# Nanobody mutations against a Dehalococcoides NYN domain

The site on this NYN domain-containing protein from Dehalococcoides mccartyi mixes oily and charged chemistry. Leucines and a tryptophan lie beside glutamates, lysines and an arginine, so a binder has to cover hydrophobic surface without stranding charges away from water. The binder here was a 125-residue nanobody.

Target sequence: MMSGVLSSTRNVYTKVMVFIDAGYLKSSLESYHMGGIIDYSKIIEKLVNGRQLLRTYYYTAKIEKPPTPLWERLQQEQQRLFSSIAHQPYMEVRLGRLQFTKDGEAHQKGVDVLIAIDMLRFAIKHNYDTAILLSGDGDFADIIRMVKDEGRLVEIATFDGSKSFALQSSCDVCTEITKEWLKDCHK

Starting nanobody: DVQLVESGGGLVQPGGSLRLSCAASGRLDFYDVIGWFRQAPGKAREFVVAIVNNVILKDAVSLEGRFTISRDNAKNTVYLQINSLRPEDTAVYYCASLDLLKTPNYNDPRAYDYWGQGTLVTVSS

Co-folded model of the target and the binder:
């Protein structure tokens, strides 16, 4: 892309924030049999494409009220993991919570809400020019339209086989992450 | 969608030791349980021990601490160290994986989604 023609998508002064649904990224890479071999920072660098990365937000769920000693031990291990991620440059961890059913199943709660709230509130405050959302969930389509109404650009990064028509139709740019796209993102 | 490959089985004498390996095709996630099971001839598949992250999951009092599980995250591999082997330890040993978020039932083989093909351990009499 030559400079200046298609507005701010390739401008080195364009301020970009990246919003990552951690569960979606993990499961998508596992479906490609690429879990553990991909450098997430290279994915982010490639999506940002020479623009000014302000912050990457990584959304996952914390063990808040462990129902058993097993979950208490996992909570301690998880705190170490989050500390390790938080030491990465320009990285922020945002935490929903795990809720446990009576049968002991765990469900992530609040993750999608946190992503949506952060994308919109930062857009309203003009903290970024372009949001890059790494998710395949079509439920984000309405919030994407609201961000665009605030005069910000929205790019979506999705893996093949998990795209939503609603998601694609709402964004300004959709990047499809294929196995070929990932070849230069290895550790 | 994890592929699991066991190795390290073989013929040993009573009192000996073996170290079994379970290599995973991809990175094990924080909530991925790797469990070891064994099946002796004519018997049902029996839970041995499991691990999730760095937390060891025990259920069988009959194993008397002879089975030790560990993982090497760099190699994406889980090990089962079997000490003081006895003829009754003769079995095919399987590793399997389960998503702890999906079910807490790590000692139930029916809860595991992915299985290796097994490695035979024979303890001579």
């Amino acid at each position: 892309m030559m400079s200046g023609v298609l507005s701010s998508t390739r401008n080195v002064y364009t301020k970009v924030m990246v919003f990552i649904d951690a569960g979606y990224l993990k499961s998508s890479l596992e479906s490609y049999h690429m879990g553990g071999i991909i450098d997430y920072s290279k994915i982010i660098e490639k999506l940002v494409n020479g623009r000014q990365l302000l912050r990457t937000y990584y959304y996952t769920a914390k063990i808040e009220k462990p129902p058993t000693p097993l979950w208490e031990r996992l909570q301690q291990e998880q705190q170490r993991l989050f500390s390790s991620i938080a030491h990465q440059p320009y990285m922020e961890v945002r935490l929903g919570r795990l809720q446990f059913t009576k049968d002991g199943e765990a469900h992530q709660k609040g993750v999608d809400v946190l992503i949506a709230i952060d994308m919109l509130r930062f857009a309203i405050k003009h903290n970024y020019d372009t949001a890059i959302l790494l998710s395949g969930d079509g439920d984000f389509a309405d919030i994407i339209r609201m961000v665009k109404d605030e005069g910000r650009l929205v790019e979506i990064a999705t893996f093949d086989g998990s795209k939503s028509f609603a998601l694609q139709s709402s964004c300004d740019v959709c990047t499809e992450i294929t196995k070929e796209w990932l070849k230069d993102c290895h550790k | 969608d994890v592929q699991l490959v066991e190795s390290g089985g073989g013929l040993v004498q009573p009192g000996g030791s073996l170290r079994l390996s379970c290599a995973a095709s991809g990175r094990l996630d924080f909530y991925d349980v790797i469990g070891w099971f064994r099946q002796a001839p004519g018997k049902a598949r029996e839970f041995v021990v499991a691990i999730v992250n760095n937390v060891i999951l025990k259920d069988a009092v009959s194993l008397e601490g002879r089975f030790t599980i560990s993982r090497d995250n760099a190699k994406n591999t889980v090990y089962l160290q079997i000490n003081s082997l006895r003829p009754e330890d003769t079995a095919v040993y399987y590793c399997a994986s389960l998503d702890l978020l999906k079910t807490p039932n790590y000692n139930d083989p029916r809860a595991y989604d992915y299985w290796g093909q097994g490695t035979l351990v024979t303890v001579s009499s």

All structures were computed, and so was every verdict on whether a mutation strengthened, weakened or preserved binding. Each mutant was built on the best design so far and compared with it. Mutations always refer to the binder, and numbering runs sequentially along each chain, not by an antibody scheme.

## 1. p.Lys58Asn

Binder Lys58, in CDR2, had no stable contact with the target. Replacing it with neutral asparagine was predicted to be helpful, and the mutant became the best design so far. Asn58 made no stable contact either, while binder Asp29 now lay near the like charge of target Glu30. Neither observation explained the gain.

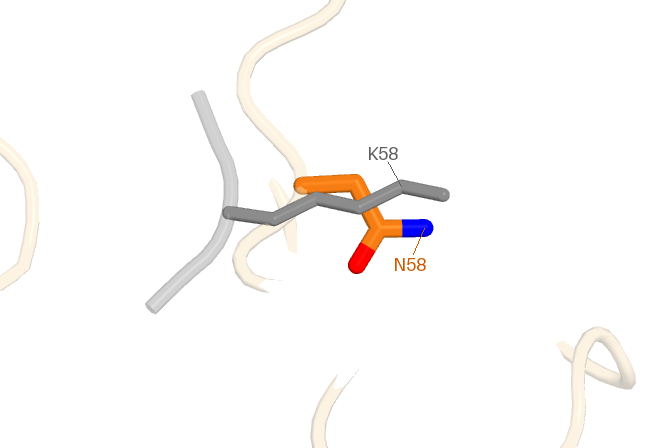
Close-up of p.Lys58Asn, with the old side chain gray and the new one orange; target residues, blue in the close-ups, are too distant to appear here. In every panel, a dashed line is a polar contact in that particular model; some don't hold up in repeat predictions, and the text doesn't count them.

## 2. p.Leu101Asn

In CDR3, Leu101 rested against target Trp71, Leu98 and Ala106, and its backbone hydrogen-bonded to that of Ala106. The mutant ranked far worse and was dropped. Asn101 kept both interactions with Ala106 but lost Trp71 and Leu98. Asparagine is close to leucine in size but polar, so this patch probably needed a hydrophobic side chain, which the backbone bond could not replace.

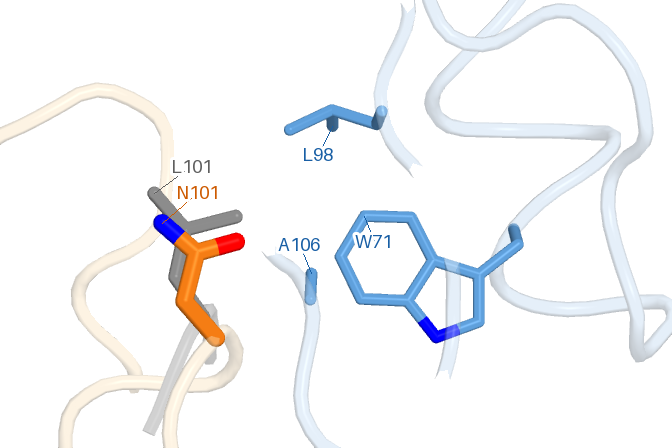
The p.Leu101Asn site with target Trp71, Leu98 and Ala106.

## 3. p.Tyr31Ser + p.Asn54Pro + p.Leu57Met + p.Pro104Glu

Tyr31 in CDR1 covered target Trp71 and Leu98 and hydrogen-bonded to Gln78. Binder Asn54 bonded to target Glu77, while binder Leu57 and Pro104 touched target Leu70 and Gly104, respectively. Together the mutations were predicted to be very harmful and were discarded. No reliable binding arrangement emerged. Losing the aromatic ring was a plausible cause, but moving prolines into and out of loops could also have reshaped them.

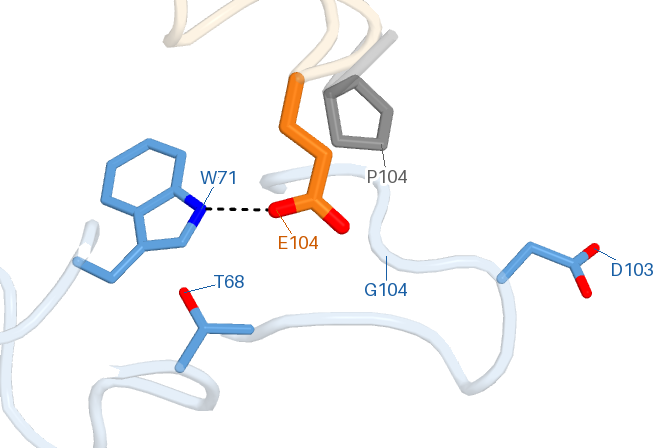
The p.Pro104Glu site beside target Thr68, Trp71, Asp103 and Gly104.

## 4. p.Arg27Lys + p.Asp29Asn + p.Phe30Val + p.Asn54Ile

In CDR1, Arg27 lay on target Gly35 and Gly36, Asp29 formed a salt bridge with target Lys26, and Phe30 sat against the helix bearing target Leu74, Glu77 and Gln78. Binder Asn54 bonded to that same glutamate. This mutant ranked much worse and was not kept. It could not be placed confidently on the target, perhaps because a charge pair, a large ring and a hydrogen-bonding group disappeared at once.

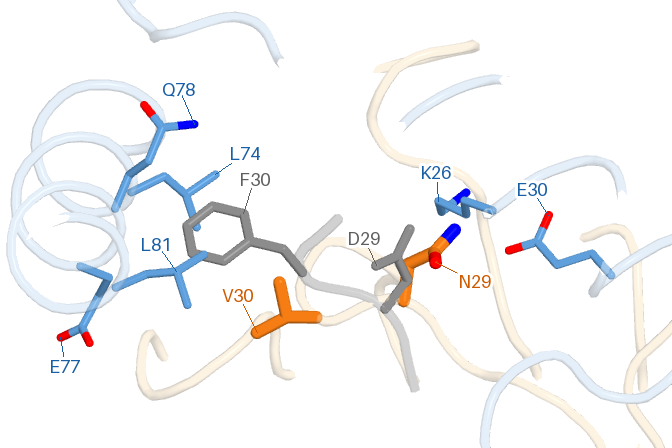
The p.Phe30Val and p.Asp29Asn mutations overlaid on the earlier pose, near target Lys26, Leu74, Glu77 and Gln78.

## 5. p.Gly26Leu

Gly26, in CDR1, made no lasting target contact. Leucine there was predicted to be harmless, though not helpful, so glycine stayed. Leu26 reached target His33, while a backbone-mediated hydrogen bond between binder Asp1 and that histidine vanished. One peripheral contact may simply have replaced another.

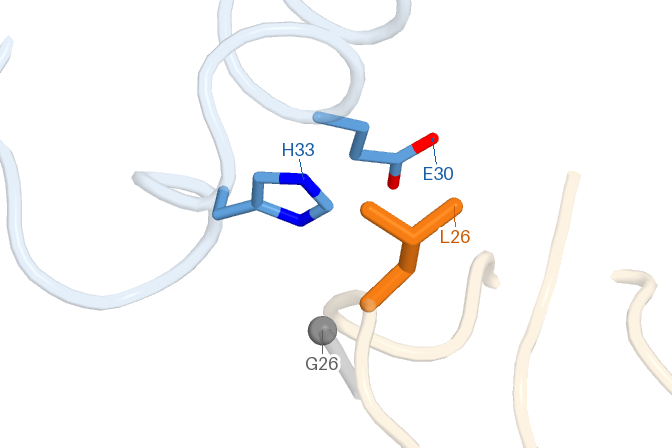
The p.Gly26Leu site, with the old binder overlaid on the new pose, near target Glu30 and His33.

## 6. p.Tyr31Phe + p.Asn53Ala + p.Leu57Pro + p.Thr103Asn

Tyr31 lay on target Trp71 and Leu98, with its hydrogen bond to Gln78. Binder Asn53 only grazed target Leu74 and Glu77, binder Leu57 touched target Leu70, and binder Thr103 had no stable partner. The ranking was essentially unchanged, and the set was not adopted.

Phe31 lost the hydrogen bond but kept the hydrophobic contacts and added target Ile63. Pro57 still met Leu70, and the other two positions remained marginal. The ring at position 31 therefore seemed more important than its hydroxyl, although contacts gained elsewhere could have masked a cost.

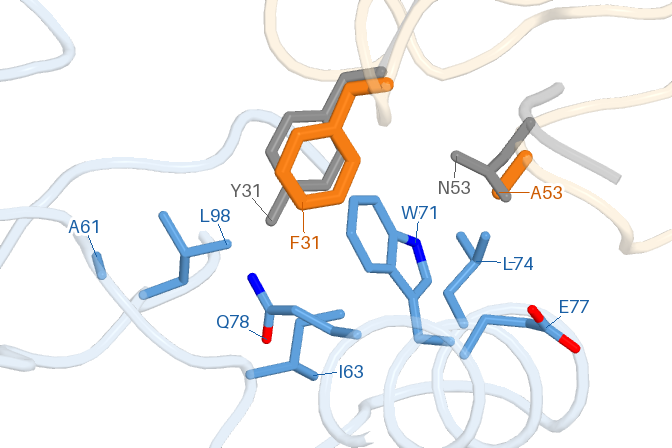
The p.Tyr31Phe and p.Asn53Ala sites with target Ile63, Trp71, Leu74, Glu77, Gln78 and Leu98.

## 7. p.Gly26Pro + p.Leu28Asp + p.Asn54His + p.Thr103Asn

Of these binder residues, only Asn54 had a steady partner, target Glu77. The combination ranked better, and all four mutations were carried forward. Pro26 settled against target Ile37, Asp28 brushed the target's Gly35–Gly36 loop, His54 gave up the hydrogen bond, and Asn103 remained free.

Binder Arg27 and Asp32 also lost their like-charge neighbors, target Lys187 and Glu30 respectively. Reduced repulsion and a stiffer CDR1 may both have helped, but no mutation could be credited alone.

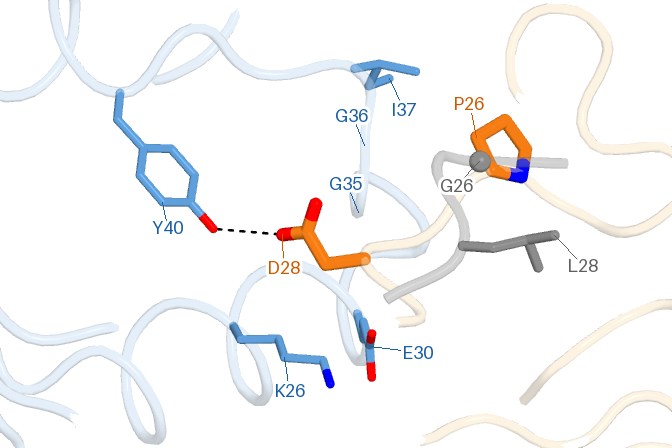
The p.Gly26Pro and p.Leu28Asp sites near target Lys26, Gly35, Gly36, Ile37 and Tyr40.

## 8. p.Leu57Ile

CDR2 residue Leu57 leaned on target Leu70. Its isomer was predicted to be harmless but offered no advantage, leaving the best design so far unchanged. Ile57 made the same contact. As proline had also done so, this spot appeared to accept nonpolar side chains of different shapes.

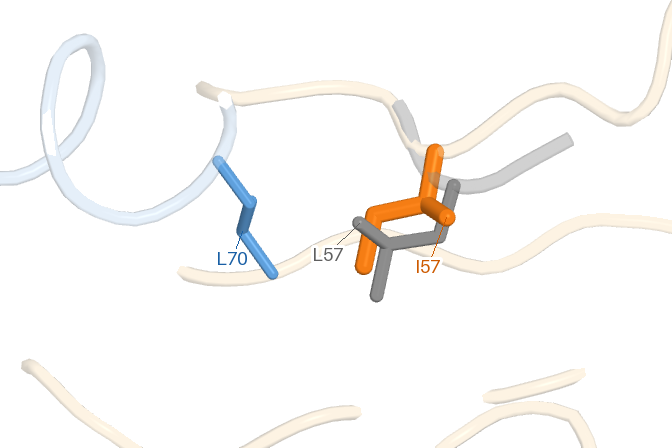
The p.Leu57Ile site against target Leu70.

## 9. p.Ile56Asp

Ile56, also in CDR2, made only glancing contact with target Arg73. Aspartate was predicted to be severely harmful and was rejected. Although an acid might seem suited to a nearby arginine, the mutant had no dependable modelled position on the target. So light a contact did not explain the loss; the isoleucine may instead have supported the binder's own loop.

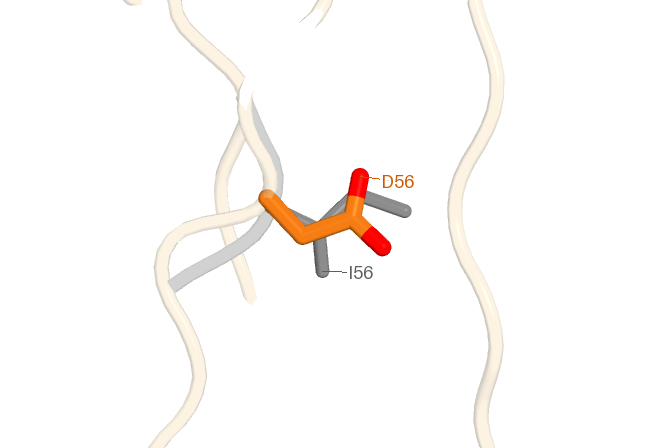
The p.Ile56Asp site, with no target residue near enough to be drawn.

## 10. p.Asn53Ala + p.His54Asn + p.Leu98Gly

Binder Asn53 rested on target Glu77, which binder His54 scarcely reached. The binder's own Leu98, in CDR3, had no stable target contact. The mutant ranked worse and was set aside. Ala53 still touched Glu77, Asn54 restored the hydrogen bond to it, and Gly98 stayed clear of the target. Binder Leu101 lost its backbone bond to target Ala106. The cause was unresolved, but regaining a hydrogen bond had not been enough to improve the design.

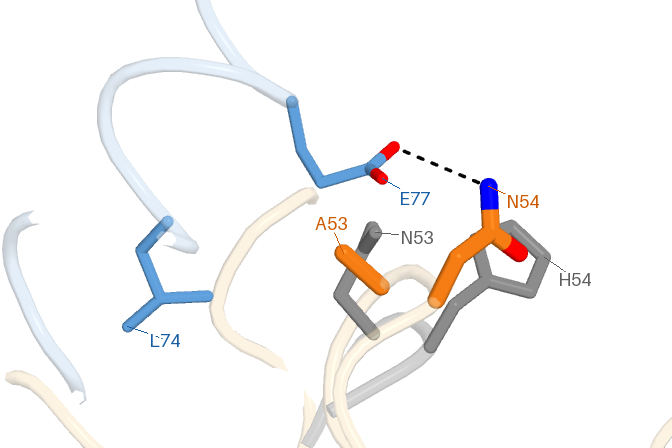
The p.Asn53Ala and p.His54Asn sites with target Leu74 and Glu77.

## 11. p.Pro26Met + p.Phe30Asn + p.Leu101Val

Pro26 touched target Ile37, Phe30 covered target Leu74, Glu77 and Gln78, and Leu101 met target Trp71, Leu98 and the Ala106 backbone. The prediction for this set was strongly harmful, so it went no further. No trustworthy complex was obtained. A small amide at position 30 and a shorter chain at 101 probably left hydrophobic surface uncovered, though their effects could not be separated from the loss of proline.

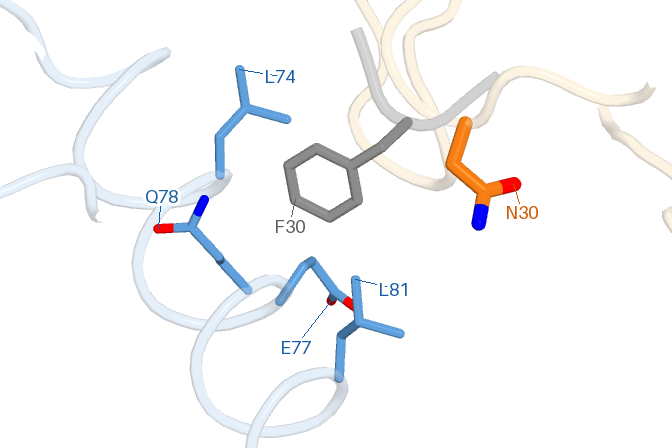
The p.Phe30Asn mutation superimposed on the earlier pose, with target Leu74, Glu77, Gln78 and Leu81.

## 12. p.Val55Gly + p.Ile56Leu + p.Leu57Val

Along CDR2, Val55 nestled against target Leu70 and Arg73, Ile56 skimmed Arg73, and Leu57 touched Leu70. The mutant fell far down the ranking and was abandoned. Its placement on the target was uncertain. Glycine removes a side chain and loosens the backbone, making position 55 a reasonable suspect, but position 56 had already proved sensitive.

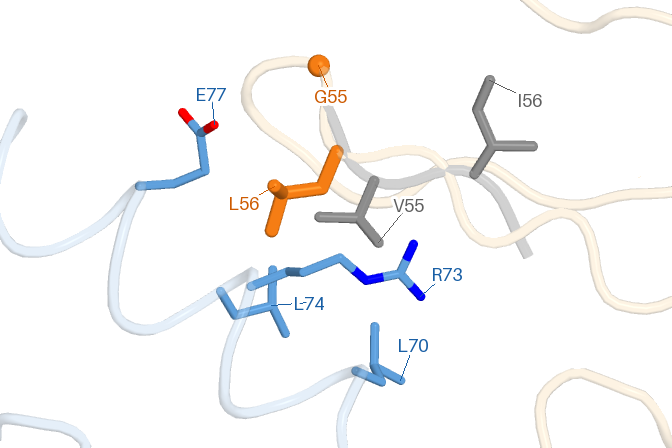
The p.Ile56Leu and p.Val55Gly mutations overlaid on the earlier pose, near target Leu70, Arg73, Leu74 and Glu77.

## 13. p.Asp32Thr + p.Leu57Ile + p.Leu98Gly

Binder Asp32 and Leu98 had no steady target partners, while Leu57 lay against target Leu70. These mutations were jointly predicted to be helpful, giving a new best design so far. Ile57 kept its contact, and neither Thr32 nor Gly98 gained one. Binder Asp28 now pressed on target Gly36, while binder Asn53 left target Glu77.

Since p.Leu57Ile alone had been neutral, the benefit may have come indirectly from the other two mutations, through charge or loop shape. The backbone bond from binder Leu101 to target Ala106 disappeared here too, suggesting that it was dispensable.

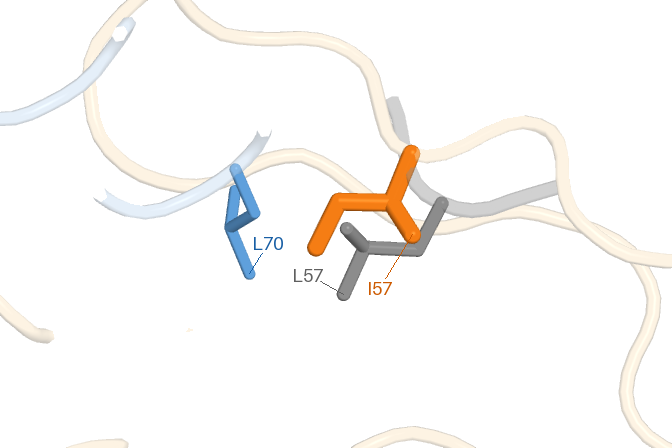
The p.Leu57Ile mutation beside target Leu70.

## 14. p.Pro26Ser + p.Asp28His + p.Phe30Tyr + p.Leu100Thr

Binder Pro26 and Asp28 lined the target loop from Gly35 to Ile37. Phe30 contacted target Leu74, Glu77, Gln78 and Leu81, and Leu100 in CDR3 touched target Trp71. The mutant ranked far worse and was not retained. The model found no convincing way to seat it. Adding hydroxyl groups at several nonpolar contacts may have been costly, but tyrosine at position 30 was not tested alone.

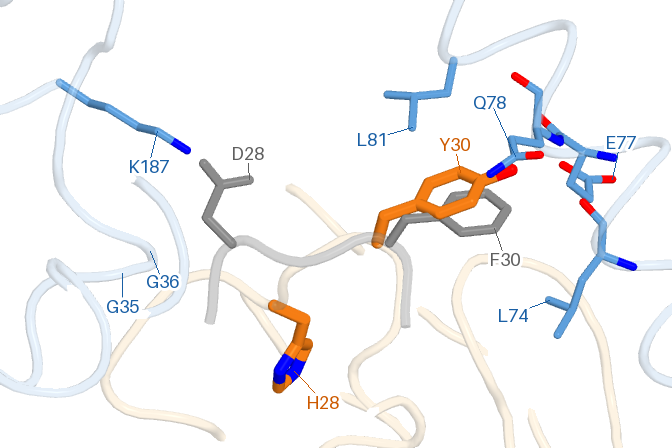
The p.Phe30Tyr and p.Asp28His mutations laid over the earlier pose, with target Gly35, Gly36, Leu74, Leu81 and Lys187.

## 15. p.Asp29Trp + p.Phe30Leu + p.Val55Leu

Asp29 paired with target Lys26, Phe30 spanned the target helix from Leu74 to Leu81, and Val55 touched target Leu70, Arg73 and Leu74. Predicted to be highly harmful, the combination was left behind. Trp29 lay against Lys26 without a salt bridge, Leu30 reached only Leu74 and Gln78, and Leu55 traded Leu70 for Glu77. Hydrophobicity alone apparently could not replace matched charge and shape.

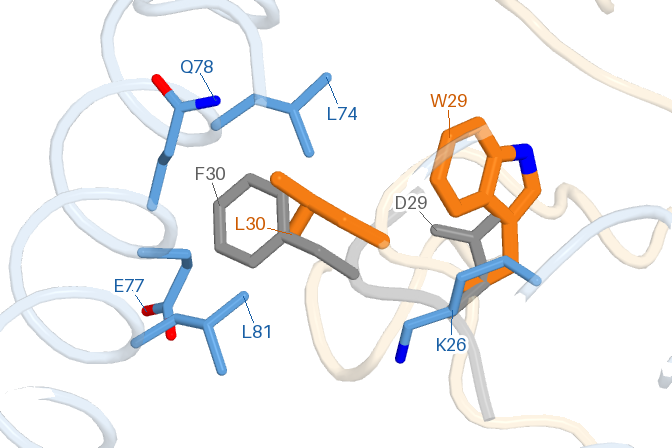
The p.Phe30Leu and p.Asp29Trp sites with target Lys26, Leu74, Glu77, Gln78 and Leu81.

## 16. p.Arg27Leu + p.Asp28Glu + p.Phe30Thr

Arg27 formed a salt bridge with target Glu30, Asp28 rested on target Gly35 and Gly36, and Phe30 held its place on the target helix. This mutant ranked much worse, so the best design so far stood. Leu27 lost the salt bridge, Glu28 gained one with target Lys187, and Thr30 left the helix to hydrogen-bond with target Lys26. The new polar contacts probably could not repay the loss of the ring's packing and the arginine's pairing.

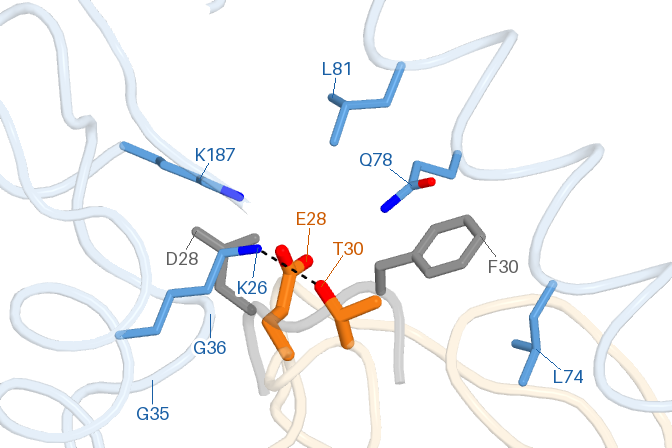
The p.Asp28Glu and p.Phe30Thr sites with target Lys26, Gly35, Gly36, Leu74, Gln78, Leu81 and Lys187.

## The final design and what the target favored

Mutant 13 was the best overall. It ranked far better than the start, with moderate confidence in its predicted interface, and carried p.Gly26Pro + p.Leu28Asp + p.Asp32Thr + p.Asn54His + p.Leu57Ile + p.Lys58Asn + p.Leu98Gly + p.Thr103Asn.

Final sequence: DVQLVESGGGLVQPGGSLRLSCAASPRDDFYTVIGWFRQAPGKAREFVVAIVNHVIINDAVSLEGRFTISRDNAKNTVYLQINSLRPEDTAVYYCASGDLLKNPNYNDPRAYDYWGQGTLVTVSS

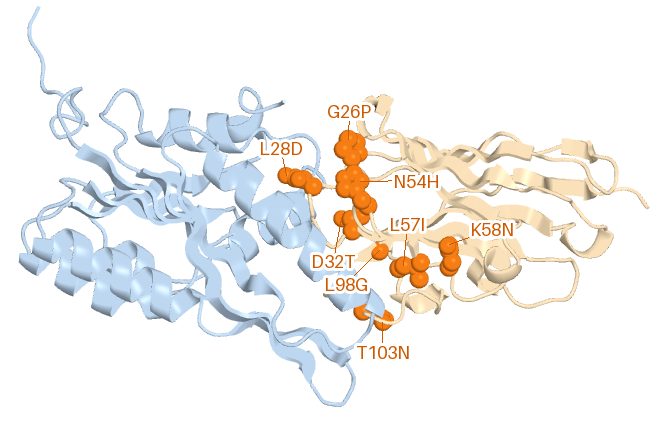
The whole final complex, with the target pale blue, the binder pale orange and side chains that differ from the start as orange spheres.

The predictions favored a hydrophobic center. Binder Leu101 and an aromatic ring at 31 covered target Trp71 and Leu98, with binder Leu100 also on Trp71. Binder Phe30 spanned target Leu74 to Leu81, and every mutant replacing it ranked far worse, though always with other mutations present. In CDR2, Val52, Val55 and a nonpolar residue at 57 covered target Leu70 and Leu74, while Ile56 appeared worth keeping despite little contact.

At the rim, the favored design paired binder Asp29 with target Lys26 and binder Arg27 with target Glu30, and set Pro26 and Asp28 against the target's glycine loop. The predictions argued against asparagine at 101, aspartate at 56, and trading hydrophobic packing for extra polar bonds.